# Mutating a nanobody against a Rotaria ubiquitin-like domain-containing protein

Target sequence: MTTQEVLVTVKGHARLIEIDTNTVTMDSICRQIKIAVGLDDDTPTLIEIYNAKWKNFVAFTKIKQLYQERMIHFQLDEVTNLPDLNLLVRKI

Starting nanobody sequence: QVQLQESGGGLVQAGGSLRLSCAASGSVSRLDSMGWYRQAPGKQREFVAISFGVAKGSAGSVKGRFTISRDNAKNTVYLQMNSLEPEDTAVYYCNVRKDDTKYWGQGTQVTVSA

Backbone model:
Amino acid sequence: MTTQEVLVTVKGHARLIEIDTNTVTMDSICRQIKIAVGLDDDTPTLIEIYNAKWKNFVAFTKIKQLYQERMIHFQLDEVTNLPDLNLLVRKI
Amino acid sequence: QVQLQESGGGLVQAGGSLRLSCAASGSVSRLDSMGWYRQAPGKQREFVAISFGVAKGSAGSVKGRFTISRDNAKNTVYLQMNSLEPEDTAVYYCNVRKDDTKYWGQGTQVTVSA
């Protein structure tokens, strides 16, 4: 069993969580993050990952982003309730 | 498909404990997530707790009081409910996910008296 400790910030409050890295897919990682912060694994959530080169959070859209940082830091953003809720709106 | 059997509900005084069980049967190879939701009278069904692989978590309203656990050999999920409050009164539903399909149990009544 392989797990990794990562930092997750929600509404400005950071916490450490462990994620299982045996299956490294976007779906598996995102669902684990949601569960660890007390959300249903189907809750629409915008997840960002800190990029140290740009000193900013960027959308978490590719697994390779997990390997580009020494310290992994996710942030969960608000999801807006728009008609046709297939869209997510990020704060910039 | 997947059939779910909940048990363990009942009447309990505030401050008490109950343990819910849900056994899955049928096409149960490689169940994905297993969890618990609840619905109080006049309210929408709400998330309570979920187990996915090694990850498990619960809604903020029950965090610290309710604990989910899972026995994969028996395809059974448990909800240990401690420090029960009247606000926890609801029908509790077991839920499992397989191949992006969610299956629901019939529910078990939990009633917490003051």

The target is a ubiquitin-like domain-containing protein from Rotaria, possibly a single domain of it. The site spans a helix (Ser28, Arg31, Gln32, Ile35), an acidic loop (Asp40, Asp41, Asp42) and strands around Asp20. The starting nanobody lays CDR2 against the helix and Asp20, while its framework and CDR3 meet the acidic loop.

Numbering is sequential along each chain, with no antibody scheme applied. All complexes here are computed models, so every binding outcome is a prediction rather than a measurement.

## 1. V54I

V54I in CDR2 improves predicted binding. Val54 rests against the target's Met1 and Asp20, whereas Ile54 keeps only the Asp20 contact. The extra carbon may fit this surface better, but the contacts do not explain the gain. This mutant becomes the best design so far.

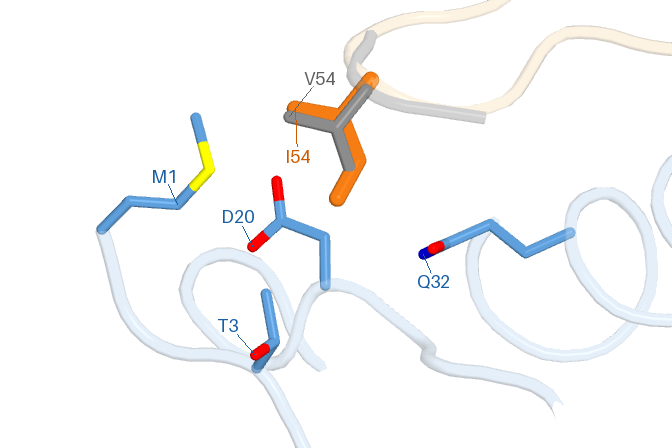
V54I, with the old side chain in gray, the new one in orange, and target Met1, Thr3, Asp20 and Gln32 in blue. Each close-up shows one of several predicted models, with close polar atoms joined by dashes; the text counts only contacts that most of the models share.

## 2. R97Y

With R97Y in CDR3, predicted binding is greatly reduced. Arg97 lies against the target's Arg31 despite their like charges, and the tyrosine mutant has no reliable modeled pose. In the starting design Arg97 also pairs with target Asp41 and Asp42, so losing a positive charge near them is a likely cause. The mutation is dropped.

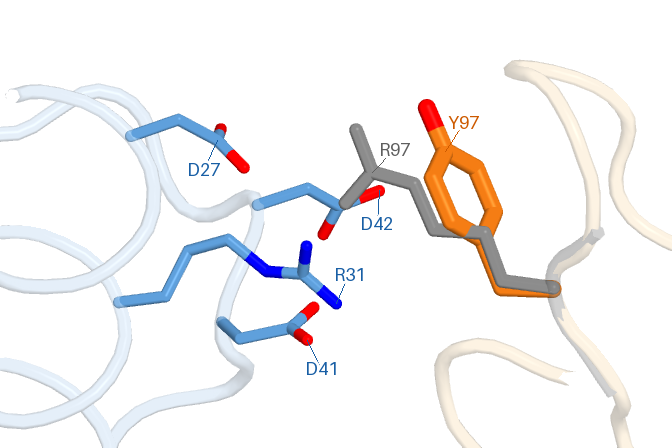
R97Y laid onto the earlier design's pose, with target Arg31, Asp41 and Asp42.

## 3. I50G and G53L

Together, I50G and G53L in CDR2 improve predicted binding. Ile50 packs against target Ile35 and Asp41, while Gly50 only grazes Ile35. Leu53 reaches target Asp20 and Gln32, where Gly53 has no lasting contact. Elsewhere, binder Ser33 gains a hydrogen bond to target Arg31, and binder Phe52 loses contact with target Ile35.

The gain could come from less bulk at 50, new packing at 53, or both. Both mutations are carried forward.

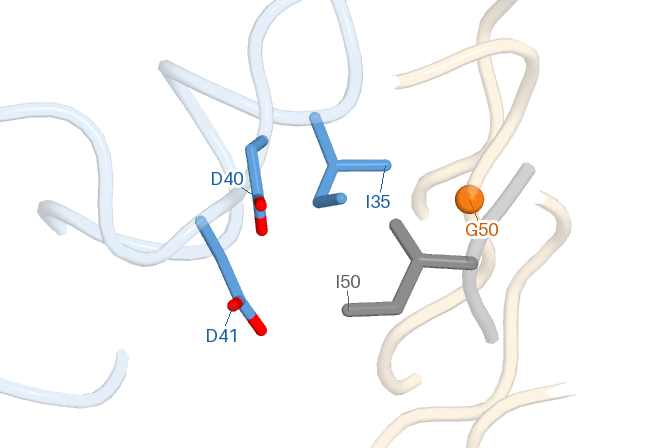
I50G beside target Ile35, Asp40 and Asp41.

## 4. R97K

R97K gives improved predicted binding. Arg97 forms salt bridges with target Asp41 and Asp42 but sits close to target Arg31. Lys97 keeps both bridges, adds one to Asp40 and no longer presses on Arg31. Its compact charged tip probably suits the acidic loop with less repulsion.

Binder Arg30 also gains a salt bridge to target Asp20, while binder Asp32 loses its bridge to target Arg31. The best design so far now carries I50G, G53L, V54I and R97K.

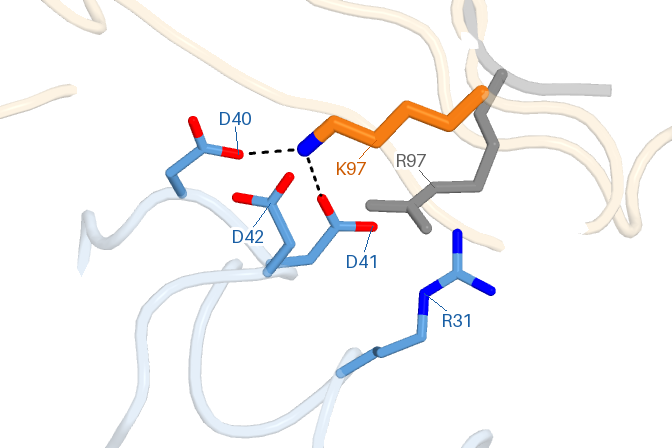
R97K among target Arg31, Asp40, Asp41 and Asp42.

## 5. L53D

L53D leaves predicted binding essentially unchanged. Like leucine, Asp53 touches target Asp20 and Gln32. It adds a hydrogen bond to Gln32 but puts a negative charge beside Asp20, and these effects may offset each other. Binder Ser33 loses its hydrogen bond to target Arg31, and binder Lys63 is no longer near the like-charged target Arg15. Leu53 stays.

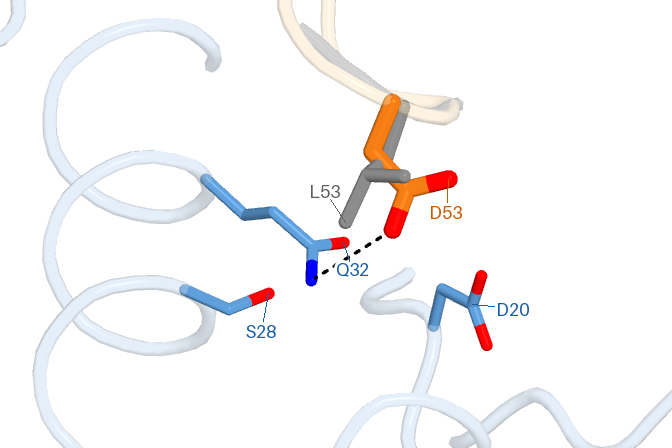
L53D with target Asp20, Ser28 and Gln32.

## 6. G50P

G50P sharply reduces predicted binding. Gly50 only brushes target Ile35, yet the proline mutant cannot be placed on the target with confidence. Since earlier designs accommodate isoleucine here, size alone is an unlikely cause. Proline's constrained backbone and missing amide hydrogen may distort the start of CDR2. Gly50 is retained.

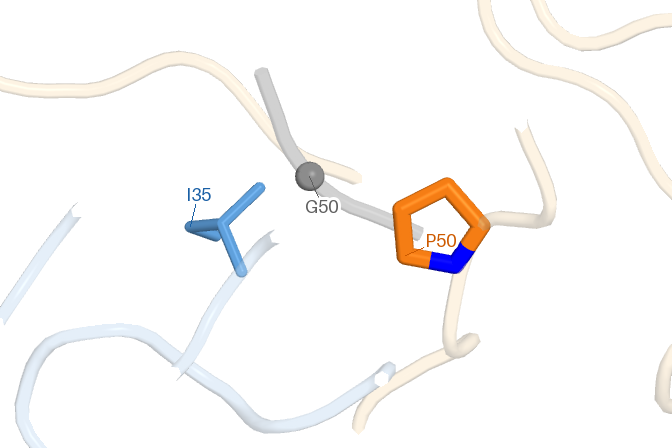
G50P overlaid on the earlier design's pose, next to target Ile35.

## 7. S51L and L53I

With S51L and L53I combined, predicted binding is about the same. Binder residue 51 makes only glancing contact with target Ile35 as either serine or leucine, and Ile53 meets target Asp20 and Gln32 as Leu53 does. Binder Lys63 moves out of range of target Arg15, with no evident benefit. Neither mutation is kept.

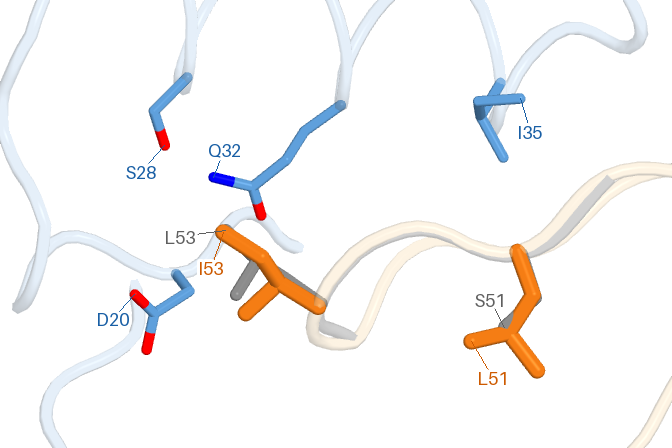
S51L and L53I with target Asp20, Ser28, Gln32 and Ile35.

## 8. K97A

After K97A, predicted binding is much reduced. Lys97 bridges to target Asp40, Asp41 and Asp42, while the alanine mutant yields no dependable complex. Tyrosine and alanine, one large and one small, both fare badly here, which suggests that the acidic loop needs a positive charge at this position. Lys97 stays.

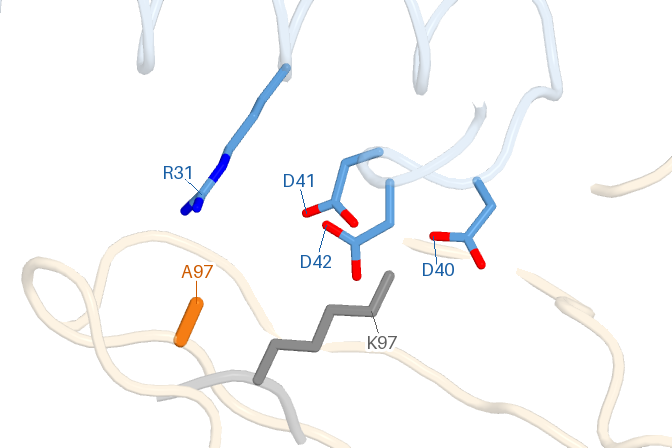
K97A with target Arg31, Asp40, Asp41 and Asp42.

## 9. S33Y

S33Y in CDR1 makes no clear difference to predicted binding. Ser33 hydrogen-bonds to target Arg31 and Asp41, whereas Tyr33 lies against Ile35 and Asp41. Binder Phe47 also gains contact with target Ile35, and binder Arg30 loses its bridge to target Asp20. The added packing seems to balance the lost polar contacts. Ser33 is retained.

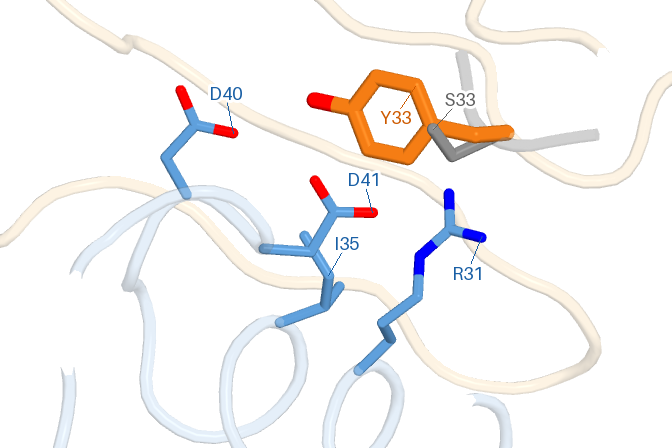
S33Y near target Arg31, Ile35, Asp40 and Asp41.

## 10. R30I

For R30I in CDR1, predicted binding is effectively unchanged. The salt bridge from Arg30 to target Asp20 disappears, and Ile30 finds no consistent partner. That bridge apparently contributes little, as is common for ion pairs exposed to water. The mutation is not adopted.

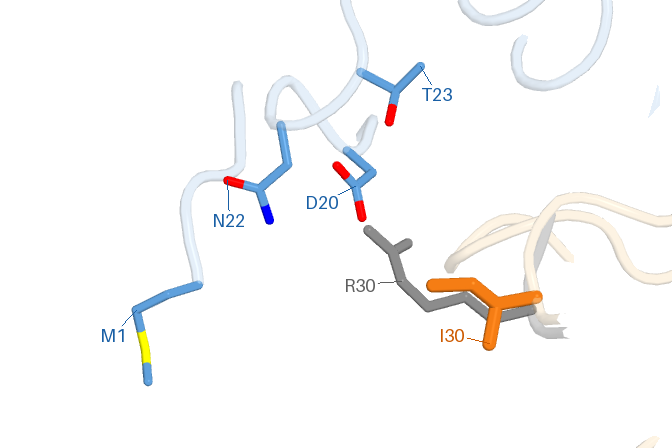
R30I with target Met1, Asp20, Asn22 and Thr23.

## 11. L53S

L53S keeps predicted binding about level. Ser53 still touches target Gln32 and replaces leucine's packing against target Asp20 with a hydrogen bond. As with L53D, binder Ser33 loses its bond to target Arg31, and binder Lys63 parts from target Arg15. Position 53 appears to accept both polar and hydrophobic side chains. Leu53 remains.

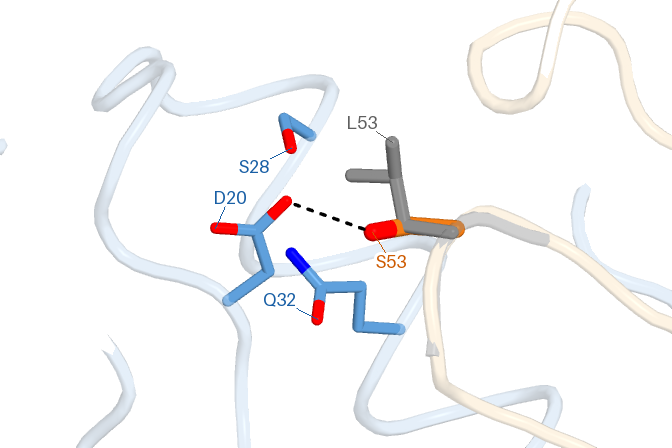
L53S beside target Asp20, Ser28 and Gln32.

## 12. I54L

With I54L, predicted binding is essentially unchanged. In the best design so far, Ile54 covers target Thr3, Glu18, Ile19 and Asp20, while Leu54 reaches only Thr3 and Asp20. A hydrophobic side chain of the same size seems sufficient, even with a narrower footprint. Ile54 stays.

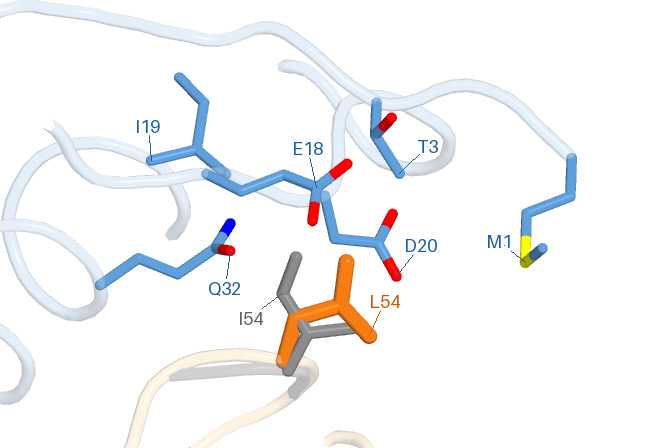
I54L with target Thr3, Glu18, Ile19 and Asp20.

## 13. G57L

G57L in CDR2 greatly reduces predicted binding. Gly57 skims target Ile35 and Gly38, where the helix gives way to the loop, and no credible pose emerges with leucine. There may be no room for a side chain, or the binder may need a backbone shape that glycine adopts easily. The mutation is discarded.

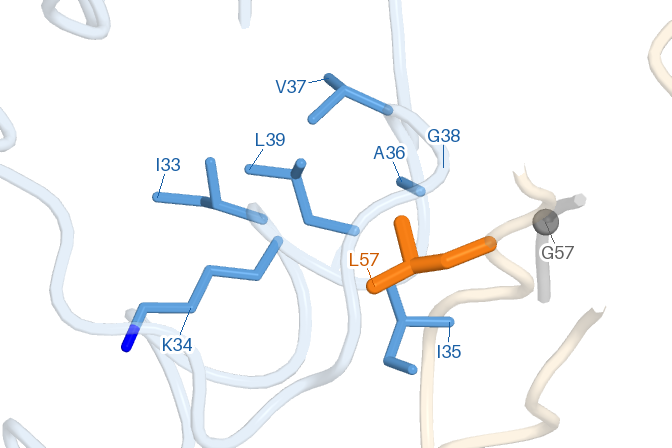
G57L laid onto the earlier design's pose, along target Ile33 to Leu39.

## 14. F52Y

F52Y in CDR2 leaves predicted binding about where it is. Both rings lie against Ser28, Arg31 and Gln32 on the target helix. The added hydroxyl gains no hydrogen bond, so the shared ring probably does the work. Phe52 is kept.

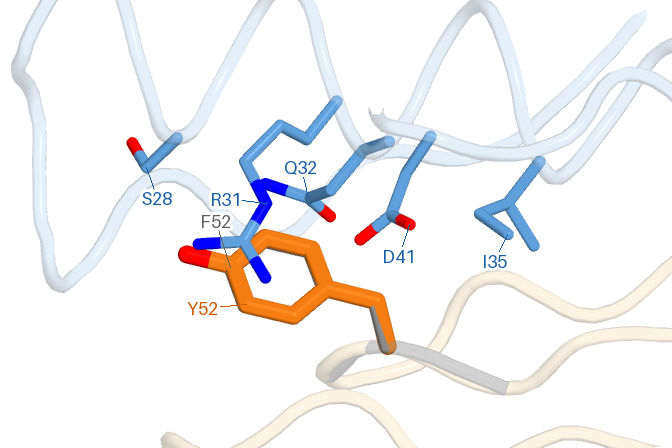
F52Y with target Ser28, Arg31, Gln32 and Ile35.

## 15. F52E

With F52E, predicted binding is severely reduced. Phe52 covers target Ser28, Arg31 and Gln32, but the glutamate mutant has no well-defined placement. Although glutamate could in principle pair with Arg31, this stretch of helix appears to favor a broad aromatic surface, consistent with its tolerance of tyrosine. Phe52 stays.

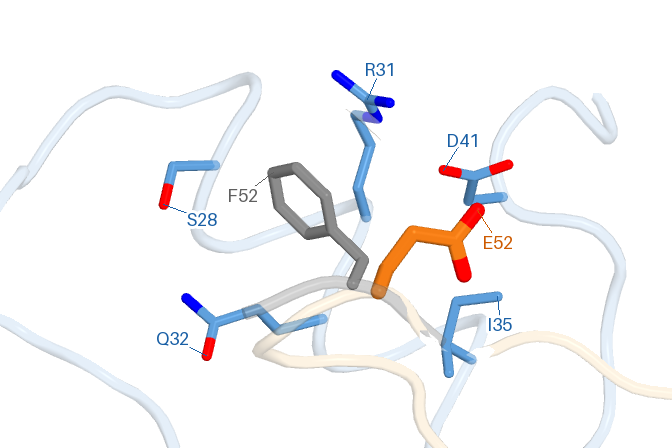
F52E overlaid on the earlier design's pose, with target Ser28, Arg31, Gln32 and Ile35.

## 16. G57I

G57I reduces predicted binding by a wide margin. Glycine's light touch on target Ile35 and Gly38 gives way to a complex too uncertain to interpret. Isoleucine and leucine branch differently but fare alike, which again points to tight space or a backbone requirement. Gly57 is retained.

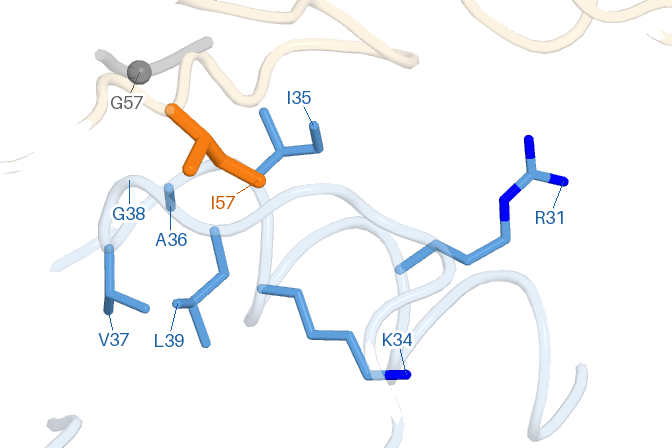
G57I laid onto the earlier design's pose, near target Lys34, Ile35, Gly38 and Leu39.

## 17. I54P

I54P gives reduced predicted binding. Pro54 keeps isoleucine's contacts with target Thr3, Ile19 and Asp20 and trades Glu18 for Met1. Binder Arg30 and Leu53 both lose contact with target Asp20, and binder Ser33 loses its hydrogen bond to target Arg31.

New packing by binder Phe47, Ala55 and Lys97, against target Ile35, Ala36 and Asp42 respectively, evidently does not compensate. Such scattered changes suggest that proline reshapes CDR2 and shifts how the nanobody sits. Ile54 stays.

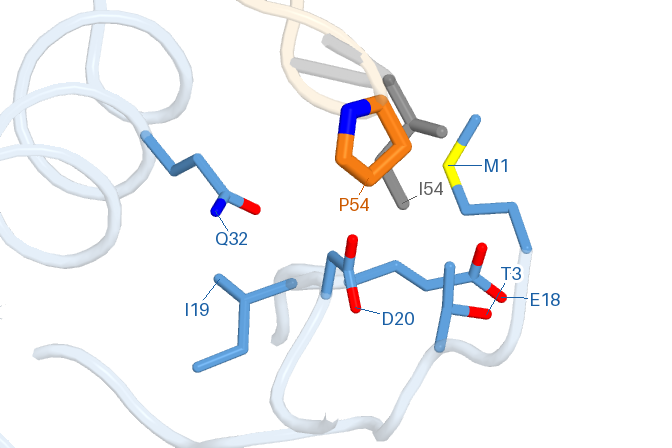
I54P with target Met1, Thr3, Glu18, Ile19 and Asp20.

## 18. A55D and G57N

When A55D and G57N are combined, predicted binding is greatly reduced. Ala55 nestles against target Gln32 and Ile35, and Gly57 grazes Ile35 and Gly38, but the double mutant has no trustworthy pose. A charge beside the hydrophobic Ile35 may be costly, or losing Gly57 may be enough alone. The two effects cannot be separated, and neither mutation is kept.

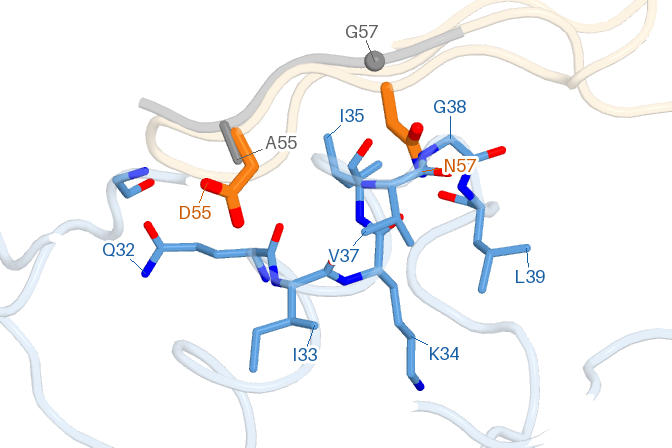
A55D and G57N overlaid on the earlier design's pose, with target Gln32, Ile35 and Gly38.

## The final design

The best design overall is mutant 4, carrying I50G, G53L, V54I and R97K. Its predicted binding is greatly improved over the starting nanobody, and its interface is modeled with confidence.

Final sequence: QVQLQESGGGLVQAGGSLRLSCAASGSVSRLDSMGWYRQAPGKQREFVAGSFLIAKGSAGSVKGRFTISRDNAKNTVYLQMNSLEPEDTAVYYCNVKKDDTKYWGQGTQVTVSA

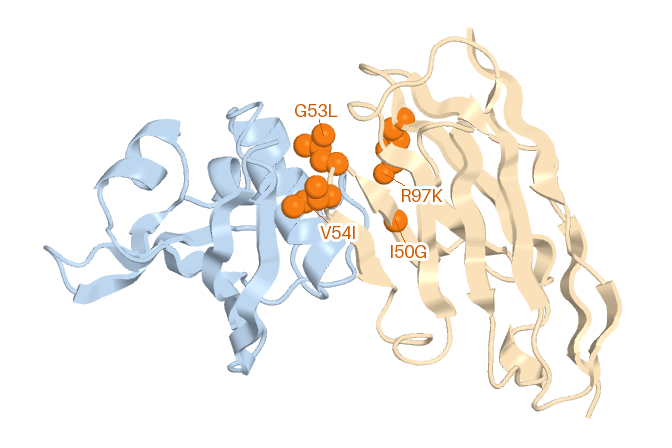
The whole final complex, with the target in pale blue, the binder in pale orange and the side chains that differ from the start as orange spheres.

## What this target wants from a binder

The predictions favor a positive charge at binder position 97, preferably lysine, facing target Asp40, Asp41 and Asp42. Binder Tyr37, Phe47 and Lys102 also contact this loop, though their importance is untested.

In CDR2, the models favor an aromatic ring at 52 against the target helix, isoleucine or leucine at 54 against the strands, and glycine at 57. Gly50 and Leu53 are favored as a pair, with their separate shares unknown. Binder positions 30, 33, 51 and 53 tolerate the alternatives tried on the final design, without predicted gain.

The predictions argue against a neutral residue at 97, glutamate at 52, proline at 50 or 54, bulky side chains at 57, and Asp55 combined with Asn57.